Editing a minibinder against sphingolipid C4-hydroxylase sur2

The target is sphingolipid C4-hydroxylase sur2 from Mucoraceae.

Target sequence: MEDTVKQDLGALIKKYDEFIALKLKPSLKKELDERDLIFNSISEYQKLNTQIETIQDNKLGELKTMVDLGSQFFVQAHVPDTKYIYVNVGFGFHVQFTLDEAKKFIEKKVIHLQGLADKHTAEADKIRAHIKMALEAISEIIVNQQ

Starting binder sequence: DEFFEELRKLARAAIARVKDPDQKIEVIFVIEDAFEKYESASSSGSSKEDFEELQRMLREAVEAILEKSSR

Here is the predicted structure of the unmutated complex.
């Protein structure tokens, strides 16, 4: 009878451990990884905005630059007219903007992306709370086995 | 995916119709909202009727934007 109760409590601790390891922790990692992808996108748009400001501040009518193709492979790019640029707006499209329009789009896009990142943070916080509750339940079981 | 390609087709048509820069930005965010809803619905196993409603909502939102520009 006492051995059966100890076996039942051990099985319960194992179920909590498995729930944390197989459900909660992978879900937390997924949310944080998705948020990190969004942070990377925000960073790329902010870099583009800085490049646009450099073009505008220096009144560059054309641009010659080196484009990294990977594997230490570079090509020279010549942009003969910087009045318009193409911006990756997401979902597989590039859209033509003037430099001022591109900065306006980037500002709104970063705000939108930050909102999406905040949603992932909120979901991660909920999962962390569930992990904490499950760990506290295990701790209470162990303490009560005195 | 058939619904994904239909959504992309609608998005291309909508972007091509817009000349005003501010309305172009507004249309782009309406399109992004539709793709985000598509991804959410696809992950949750939504019905064909749900995807068709997304397409209707996108068309209506774009037409509302373009109607404002006709003034």
């Amino acid at each position: 009878m006492e051995d059966t109760v100890k076996q039942d409590l051990g099985a319960l601790i194992k179920k909590y451990d498995e729930f944390i390891a197989l459900k909660l922790k992978p879900s937390l990692k997924k949310e944080l990884d998705e948020r990190d992808l969004i942070f990377n996108s925000i960073s790329e748009y902010q870099k583009l905005n800085t490049q646009i400001e450099t073009i505008q501040d220096n009144k560059l009518g054309e641009l010659k630059t080196m484009v990294d193709l990977g594997s230490q492979f570079f090509v020279q790019a010549h942009v003969p007219d910087t009045k318009y640029i193409y911006v990756n707006v997401g979902f597989g499209f590039h859209v033509q903007f003037t430099l001022d329009e591109a900065k306006k789009f980037i500002e709104k896009k970063v705000i939108h992306l930050q909102g999406l990142a905040d949603k992932h943070t909120a979901e991660a916080d909920k999962i962390r709370a569930h992990i904490k509750m499950a760990l506290e339940a295990i701790s209470e079981i162990i303490v009560n086995q005195q | 995916d058939e619904f994904f390609e239909e959504l992309r087709k609608l998005a291309r048509a909508a972007i091509a119709r817009v000349k005003d820069p501010d309305q172009k930005i507004e249309v782009i965010f309406v399109i992004e909202d539709a793709f985000e809803k598509y991804e959410s619905a696809s992950s949750s196993g939504s019905s064909k009727e749900d995807f068709e409603e997304l397409q209707r909502m996108l068309r209506e939102a774009v037409e509302a934007i373009l109607e404002k520009s006709s003034r």

Every structure and every effect on binding described here comes from computational prediction, not from measurement at the bench.

The first mutant changes isoleucine 31 to glutamate in the binder's second helix, where Ile31 rests against target Phe91. Under this edit, predicted affinity moves downward. Glu31 still reaches Phe91, but a carboxylate is probably a poor partner for the nonpolar ring.

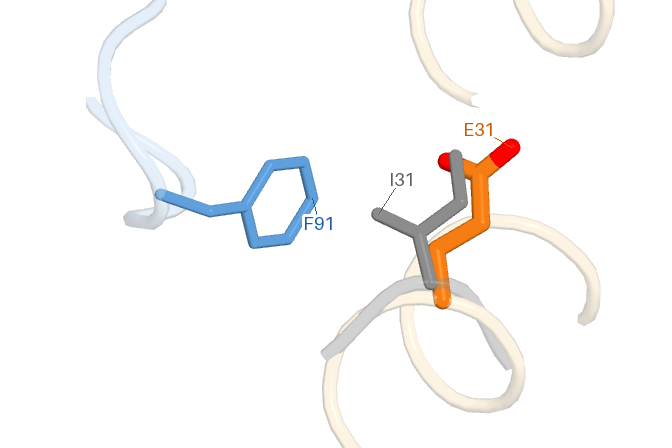
Isoleucine 31 to glutamate beside target Phe91, with the old side chain gray, the new one orange and target residues blue. The close-ups each come from a single predicted structure, whose polar contacts are dashed; only those that persist from model to model count as bonds in the text.

The next mutant changes arginine 12 to valine and isoleucine 15 to lysine, both first-helix contacts of target Phe93, plus glutamate 32 to arginine and phenylalanine 35 to asparagine, both second-helix contacts of target Phe91. Glu32 also forms a salt bridge with target Lys109 and a hydrogen bond with target His112. Carrying these edits, the binder is predicted to bind far worse than the running best. No reliable complex emerges. Lost hydrophobic cover and a positive charge facing Lys109 may both contribute.

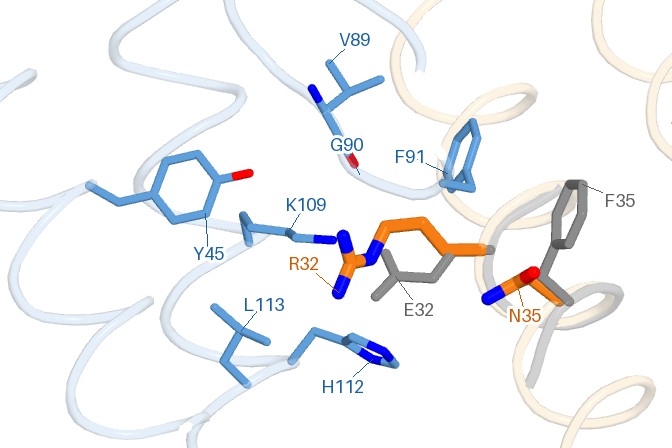
Glutamate 32 to arginine and phenylalanine 35 to asparagine, overlaid on the earlier pose near target Phe91, Lys109 and His112.

Alanine 11 to aspartate alters a small first-helix residue lying against target Phe93. The model suggests that this leaves affinity lower than before. Asp11 still meets the ring, but binder Arg12 loses it, and binder Ile28 and Ile31 lose target Phe91. The charge seems to unsettle the surrounding nonpolar fit.

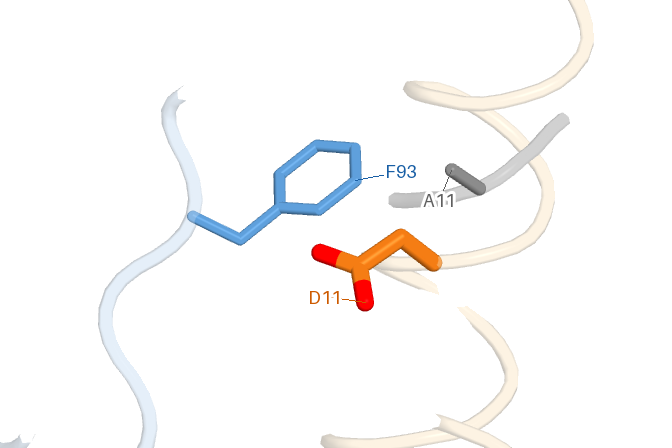
Alanine 11 to aspartate beside target Phe93.

Next comes proline 21 to phenylalanine, early in the second helix, where Pro21 touches only target Glu101. Binding rises, per the model. Phe21 spans target Phe97, Glu101 and Lys104, and the added nonpolar contact apparently outweighs a lost salt bridge between binder Asp22 and Lys104. This mutant becomes the running best.

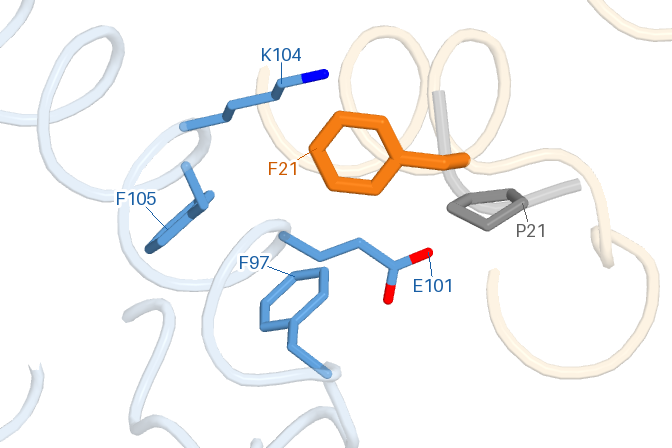
Proline 21 to phenylalanine among target Phe97, Glu101, Lys104 and Phe105.

Three second-helix edits follow: lysine 24 to asparagine, isoleucine 28 to tyrosine and phenylalanine 29 to leucine. Lys24 grazes the target strand from Val95 to Phe97, Ile28 contacts target Val89 and Phe105, and Phe29 lies along target Phe105, Lys108, Lys109 and His112. The resulting binder is predicted to grip far less firmly, and its placement is uncertain. Tyrosine may be too bulky at position 28, though no mutant isolates it.

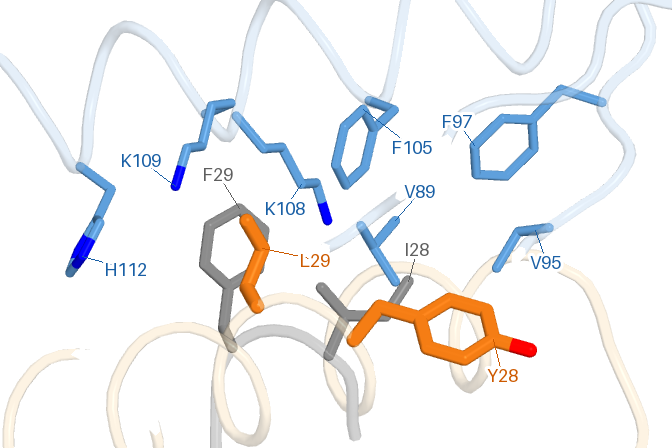
Isoleucine 28 to tyrosine and phenylalanine 29 to leucine near target Val89, Phe105 and His112.

Another mutant combines phenylalanine 21 to tyrosine, at the target Phe97 contact, with glutamate 36 to arginine and serine 43 to glutamate farther along the second helix. Glu36 hydrogen-bonds to target His112 and touches Leu116, while Ser43 has no steady partner. The predicted verdict is roughly neutral for binding. Tyr21 adds a hydrogen bond to the backbone of target Phe105, Arg36 keeps only Leu116, and Glu43 pairs with target Lys30 but sits near the like charge of target Glu34. Gains and losses may cancel, and the running best stands.

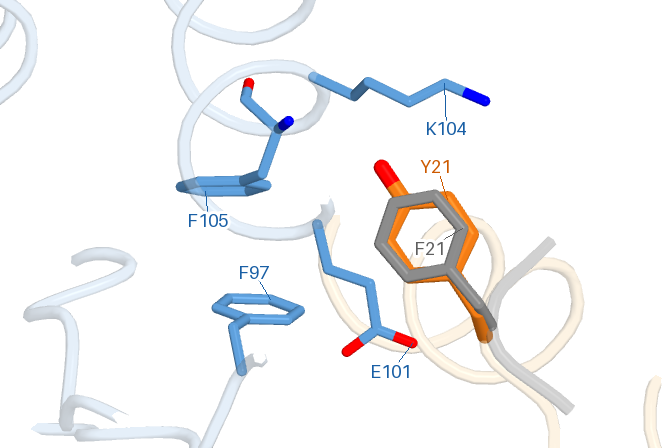
Phenylalanine 21 to tyrosine among target Phe97, Glu101, Lys104 and Phe105.

Isoleucine 15 to arginine, lysine 24 to asparagine and glutamate 32 to serine alter the binder's contacts with target Phe93, the Val95 strand and Lys109, respectively. Under these edits, computed affinity moves sharply downward. The model cannot dock the binder convincingly. Serine is probably too short to replace the glutamate's bonds, and arginine brings charge to a nonpolar contact.

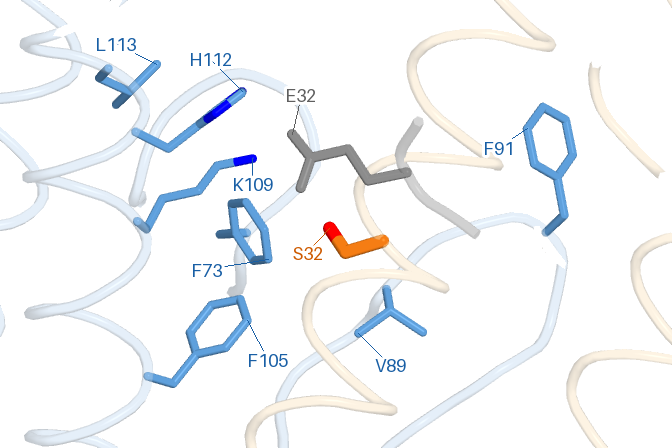
Glutamate 32 to serine near target Phe91, Lys109 and His112.

The next mutant changes arginine 12 to methionine at target Phe93, along with phenylalanine 29 to leucine, glutamate 32 to aspartate and phenylalanine 35 to leucine, which together face target Phe91 and the helix bearing Lys109. Carrying these, the binder is expected to bind worse than the running best. Met12 and Leu35 keep their partners, but Leu29 retains only His112 and Asp32 only the Lys109 salt bridge. Thinner coverage of the target helix is a plausible cause.

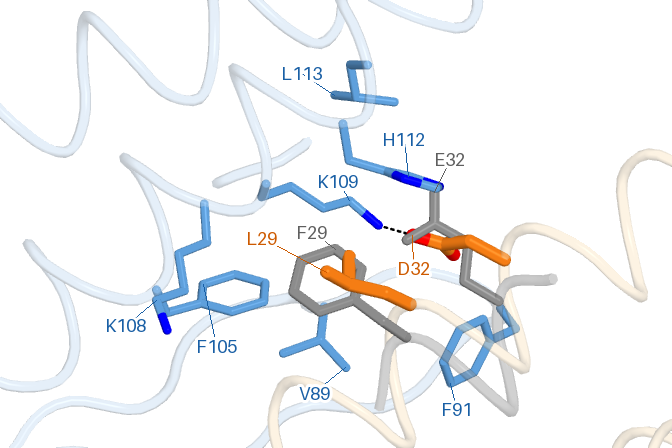
Glutamate 32 to aspartate and phenylalanine 29 to leucine near target Phe105, Lys109 and His112.

Phenylalanine 29 to leucine, against that same target helix, now comes with alanine 11 to serine at target Phe93, phenylalanine 35 to tyrosine at target Phe91, and leucine 66 to glutamate in the third helix, off the interface. The model suggests that affinity ends up lower than before. Ser11 and Tyr35 hold their contacts, while Leu29 again loses target Phe105 and Lys108, hinting that leucine is too small here.

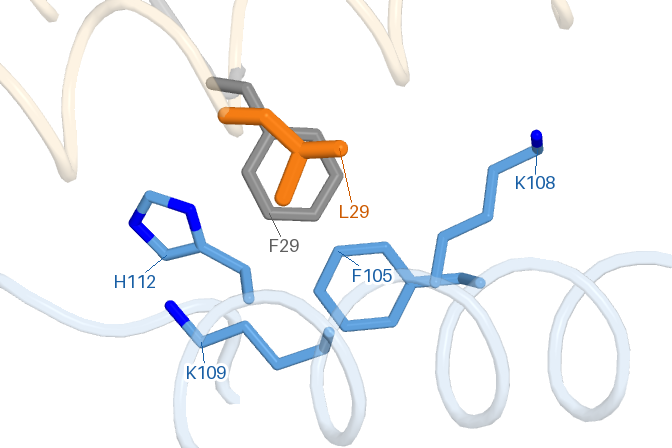
Phenylalanine 29 to leucine beside target Phe105, Lys108, Lys109 and His112.

Next are alanine 11 to tyrosine, phenylalanine 21 to methionine, isoleucine 28 to valine and phenylalanine 35 to histidine. The old residues touch target Phe93, Phe97, Val89 and Phe91, respectively. Binding drops steeply, per the model, with no trustworthy bound arrangement. Tyrosine may overfill the alanine's space, but the cause cannot be singled out.

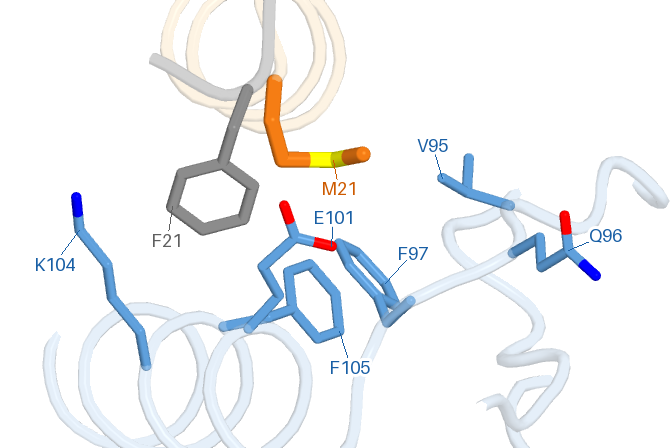
Phenylalanine 21 to methionine near target Phe97, Glu101 and Lys104.

Phenylalanine 21 to leucine at target Phe97 and glutamate 32 to aspartate at target Lys109 are joined by alanine 61 to serine, a third-helix position without a steady contact. This yields a binder predicted to grip about as firmly as the running best, which stays. Leu21 keeps the phenylalanine's partners and Asp32 keeps the salt bridge. Aspartate thus seems tolerable, which casts more suspicion on Leu29 in the earlier mutant carrying both.

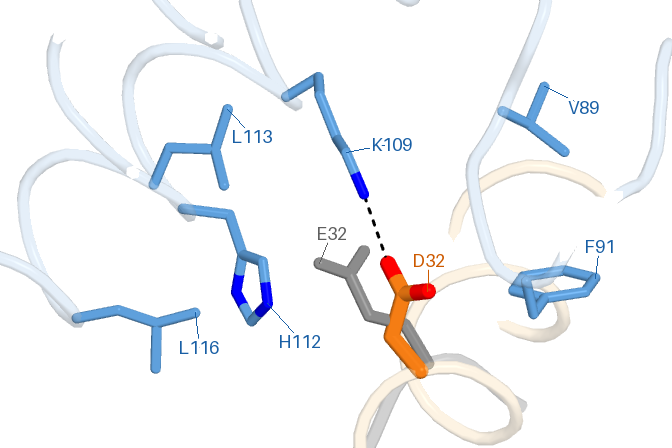
Glutamate 32 to aspartate near target Phe91, Lys109 and His112.

Arginine 8 to histidine replaces a first-helix residue that hydrogen-bonds to the backbone of target Phe91. The computed verdict is about neutral for binding. His8 leans on target Phe93 instead, apparently an even trade, and the edit is not kept at this point.

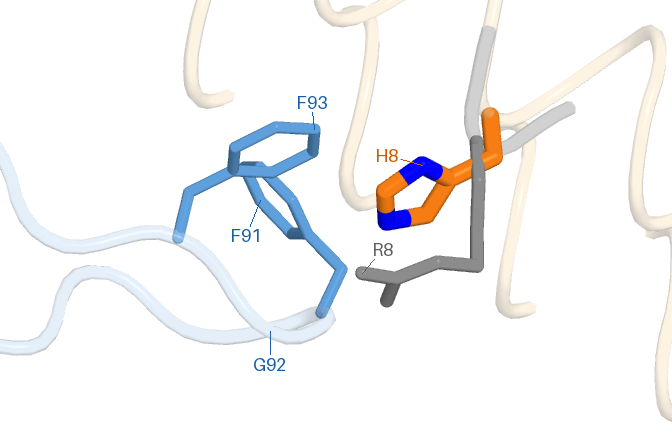
Arginine 8 to histidine beside target Phe91, Gly92 and Phe93.

The following mutant changes phenylalanine 21 to lysine, isoleucine 28 to glutamine, isoleucine 31 to tyrosine and glutamate 32 to asparagine, along the face that meets target Phe97, Val89, Phe91 and Lys109. Under these edits, modelled affinity moves far downward, and no dependable pose remains. Polar replacements at positions 21 and 28 probably strip away needed hydrophobic contact.

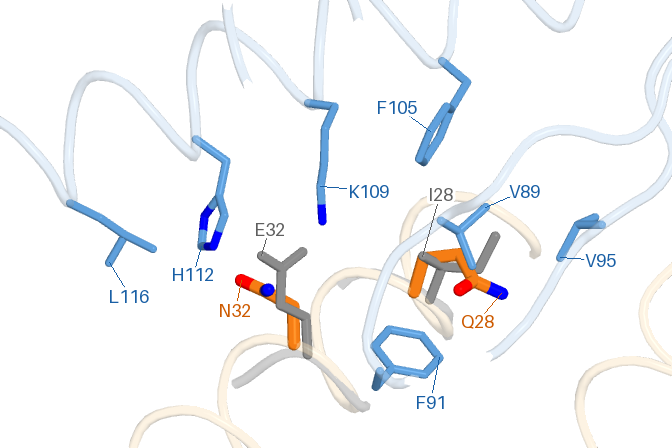
Glutamate 32 to asparagine and isoleucine 28 to glutamine, overlaid on the earlier pose near target Val89, Phe105 and Lys109.

Arginine 12 to aspartate at target Phe93 accompanies phenylalanine 21 to tyrosine at target Phe97, phenylalanine 35 to tyrosine at target Phe91, and serine 43 to aspartate, where there is no steady contact. Carrying these, the binder is predicted to bind worse than the running best. The old contacts persist and Tyr21 again bonds to the target backbone, so contacts do not explain the loss. Charge beside Phe93 is one candidate.

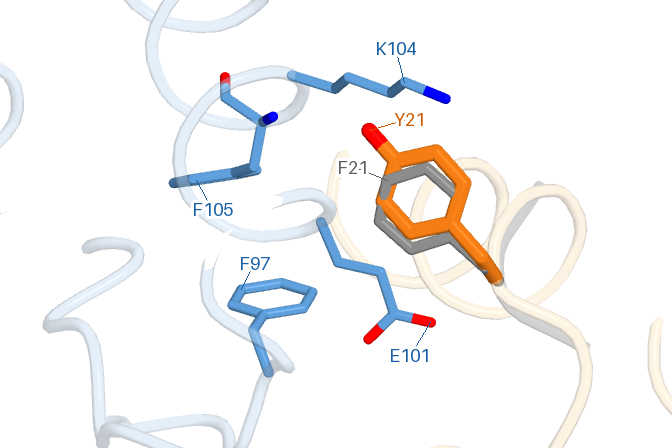
Phenylalanine 21 to tyrosine beside target Phe97, Glu101, Lys104 and Phe105.

Isoleucine 15 to lysine, isoleucine 28 to valine and phenylalanine 29 to methionine affect residues resting on target Phe93, Val89 and Phe105, respectively. The model suggests that they leave affinity lower than before. The binder shifts, and Lys15 leaves Phe93 to brush target His94 and Val95. Val28 and Met29 keep their partners, making the lysine the likelier cause.

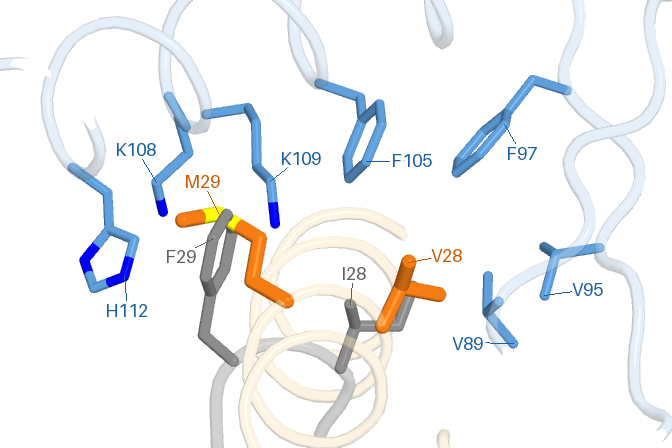
Phenylalanine 29 to methionine and isoleucine 28 to valine near target Val89, Phe105 and His112.

Arginine 8 to histidine is tried with isoleucine 15 to leucine, isoleucine 31 to valine and glutamate 32 to glutamine. Ile15 touches target Phe93, the other old residues touch target Phe91, and Glu32 also holds target Lys109 and His112. Binding rises, per the model. His8 and Leu15 meet Phe93, Val31 keeps Phe91, and Gln32 lies against Phe91 while hydrogen-bonding to both Lys109 and His112. A neutral side chain may suit this partly nonpolar site, though no edit can claim the gain alone. All are carried into the new running best.

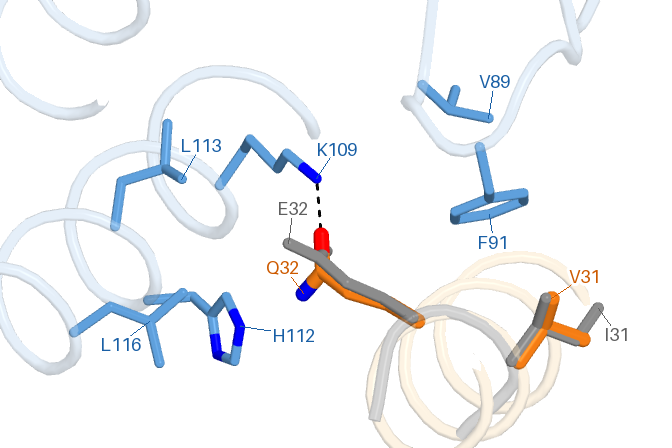
Glutamate 32 to glutamine and isoleucine 31 to valine near target Phe91, Lys109 and His112.

The next mutant changes histidine 8 to isoleucine and leucine 15 to tryptophan at target Phe93, with valine 31 to tyrosine and glutamine 32 to phenylalanine at target Phe91. It yields a binder predicted to grip far less firmly, without a credible docking position. The large rings may crowd the interface, and Phe32 cannot make the glutamine's hydrogen bonds.

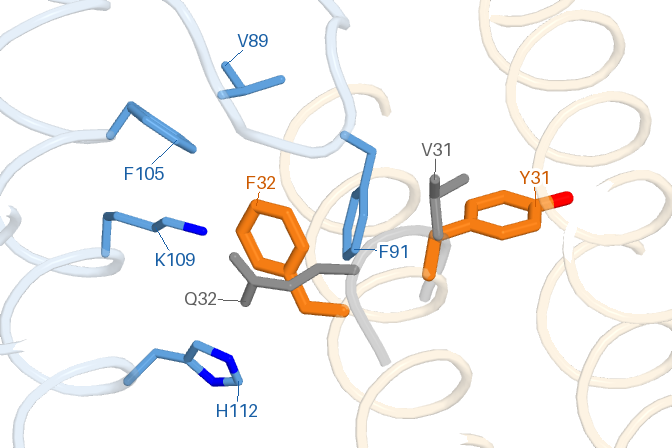
Glutamine 32 to phenylalanine and valine 31 to tyrosine near target Phe91, Lys109 and His112.

Lysine 24 to valine comes with valine 31 to isoleucine and glutamine 32 to tyrosine. Lys24 now touches target Val95 and Phe97 and bonds to the backbone of target Gln96, Val31 touches target Phe91, and Gln32 bonds to target Lys109 and His112. The predicted verdict is stabilizing for binding, and the edits are kept. Val24 rests on Phe97, while Ile31 has no steady contact. Tyr32 nestles among target Val89, Phe91, Lys109 and His112, hydrogen-bonding to Lys109 and the Val89 backbone. A ring with a polar tip plausibly satisfies both sides of this site, although Val24 may share the credit.

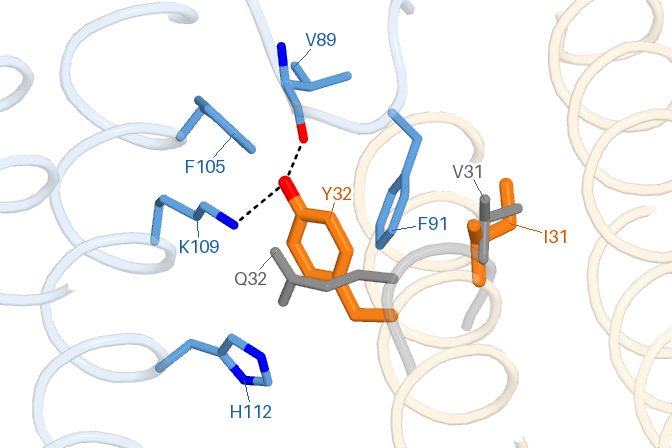
Glutamine 32 to tyrosine and valine 31 to isoleucine near target Val89, Phe91, Lys109 and His112.

This last mutant is the best overall, confidently modelled and predicted to bind far better than the start. It differs from the start by His8, Leu15, Phe21, Val24 and Tyr32.

Final binder sequence: DEFFEELHKLARAALARVKDFDQVIEVIFVIYDAFEKYESASSSGSSKEDFEELQRMLREAVEAILEKSSR

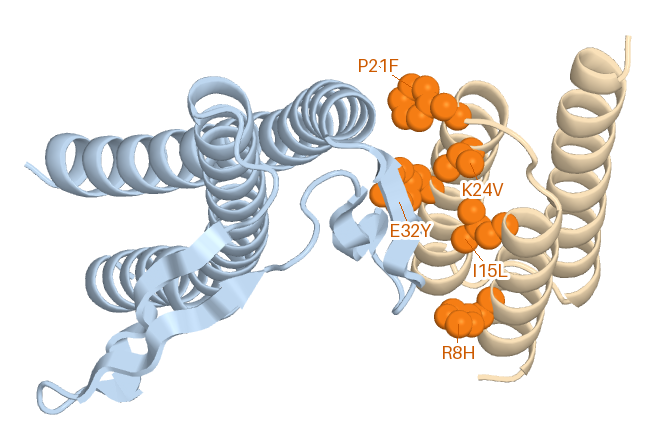
The final complex, with the target pale blue, the binder pale orange and side chains that differ from the start as orange spheres.

The predictions favor a binder that covers the target's phenylalanines with well-sized nonpolar side chains. On the first helix, that means a small residue at 11 and an aliphatic one at 15 against target Phe93, with histidine acceptable at 8. On the second, it means a large hydrophobic residue at 21 over target Phe97, with valine fitting at 24, isoleucines at 25 and 28 and phenylalanine at 29 around target Phe105, and phenylalanine at 35 on target Phe91. Position 32 appears best served by a side chain that both packs and hydrogen-bonds near target Lys109, while Glu36 holds target His112. The predictions disfavor acidic residues at 11 and 31 and, less certainly because these edits came in groups, positive charge at 15, leucine at 29 and bulky rings at 11, 15, 28 and 31.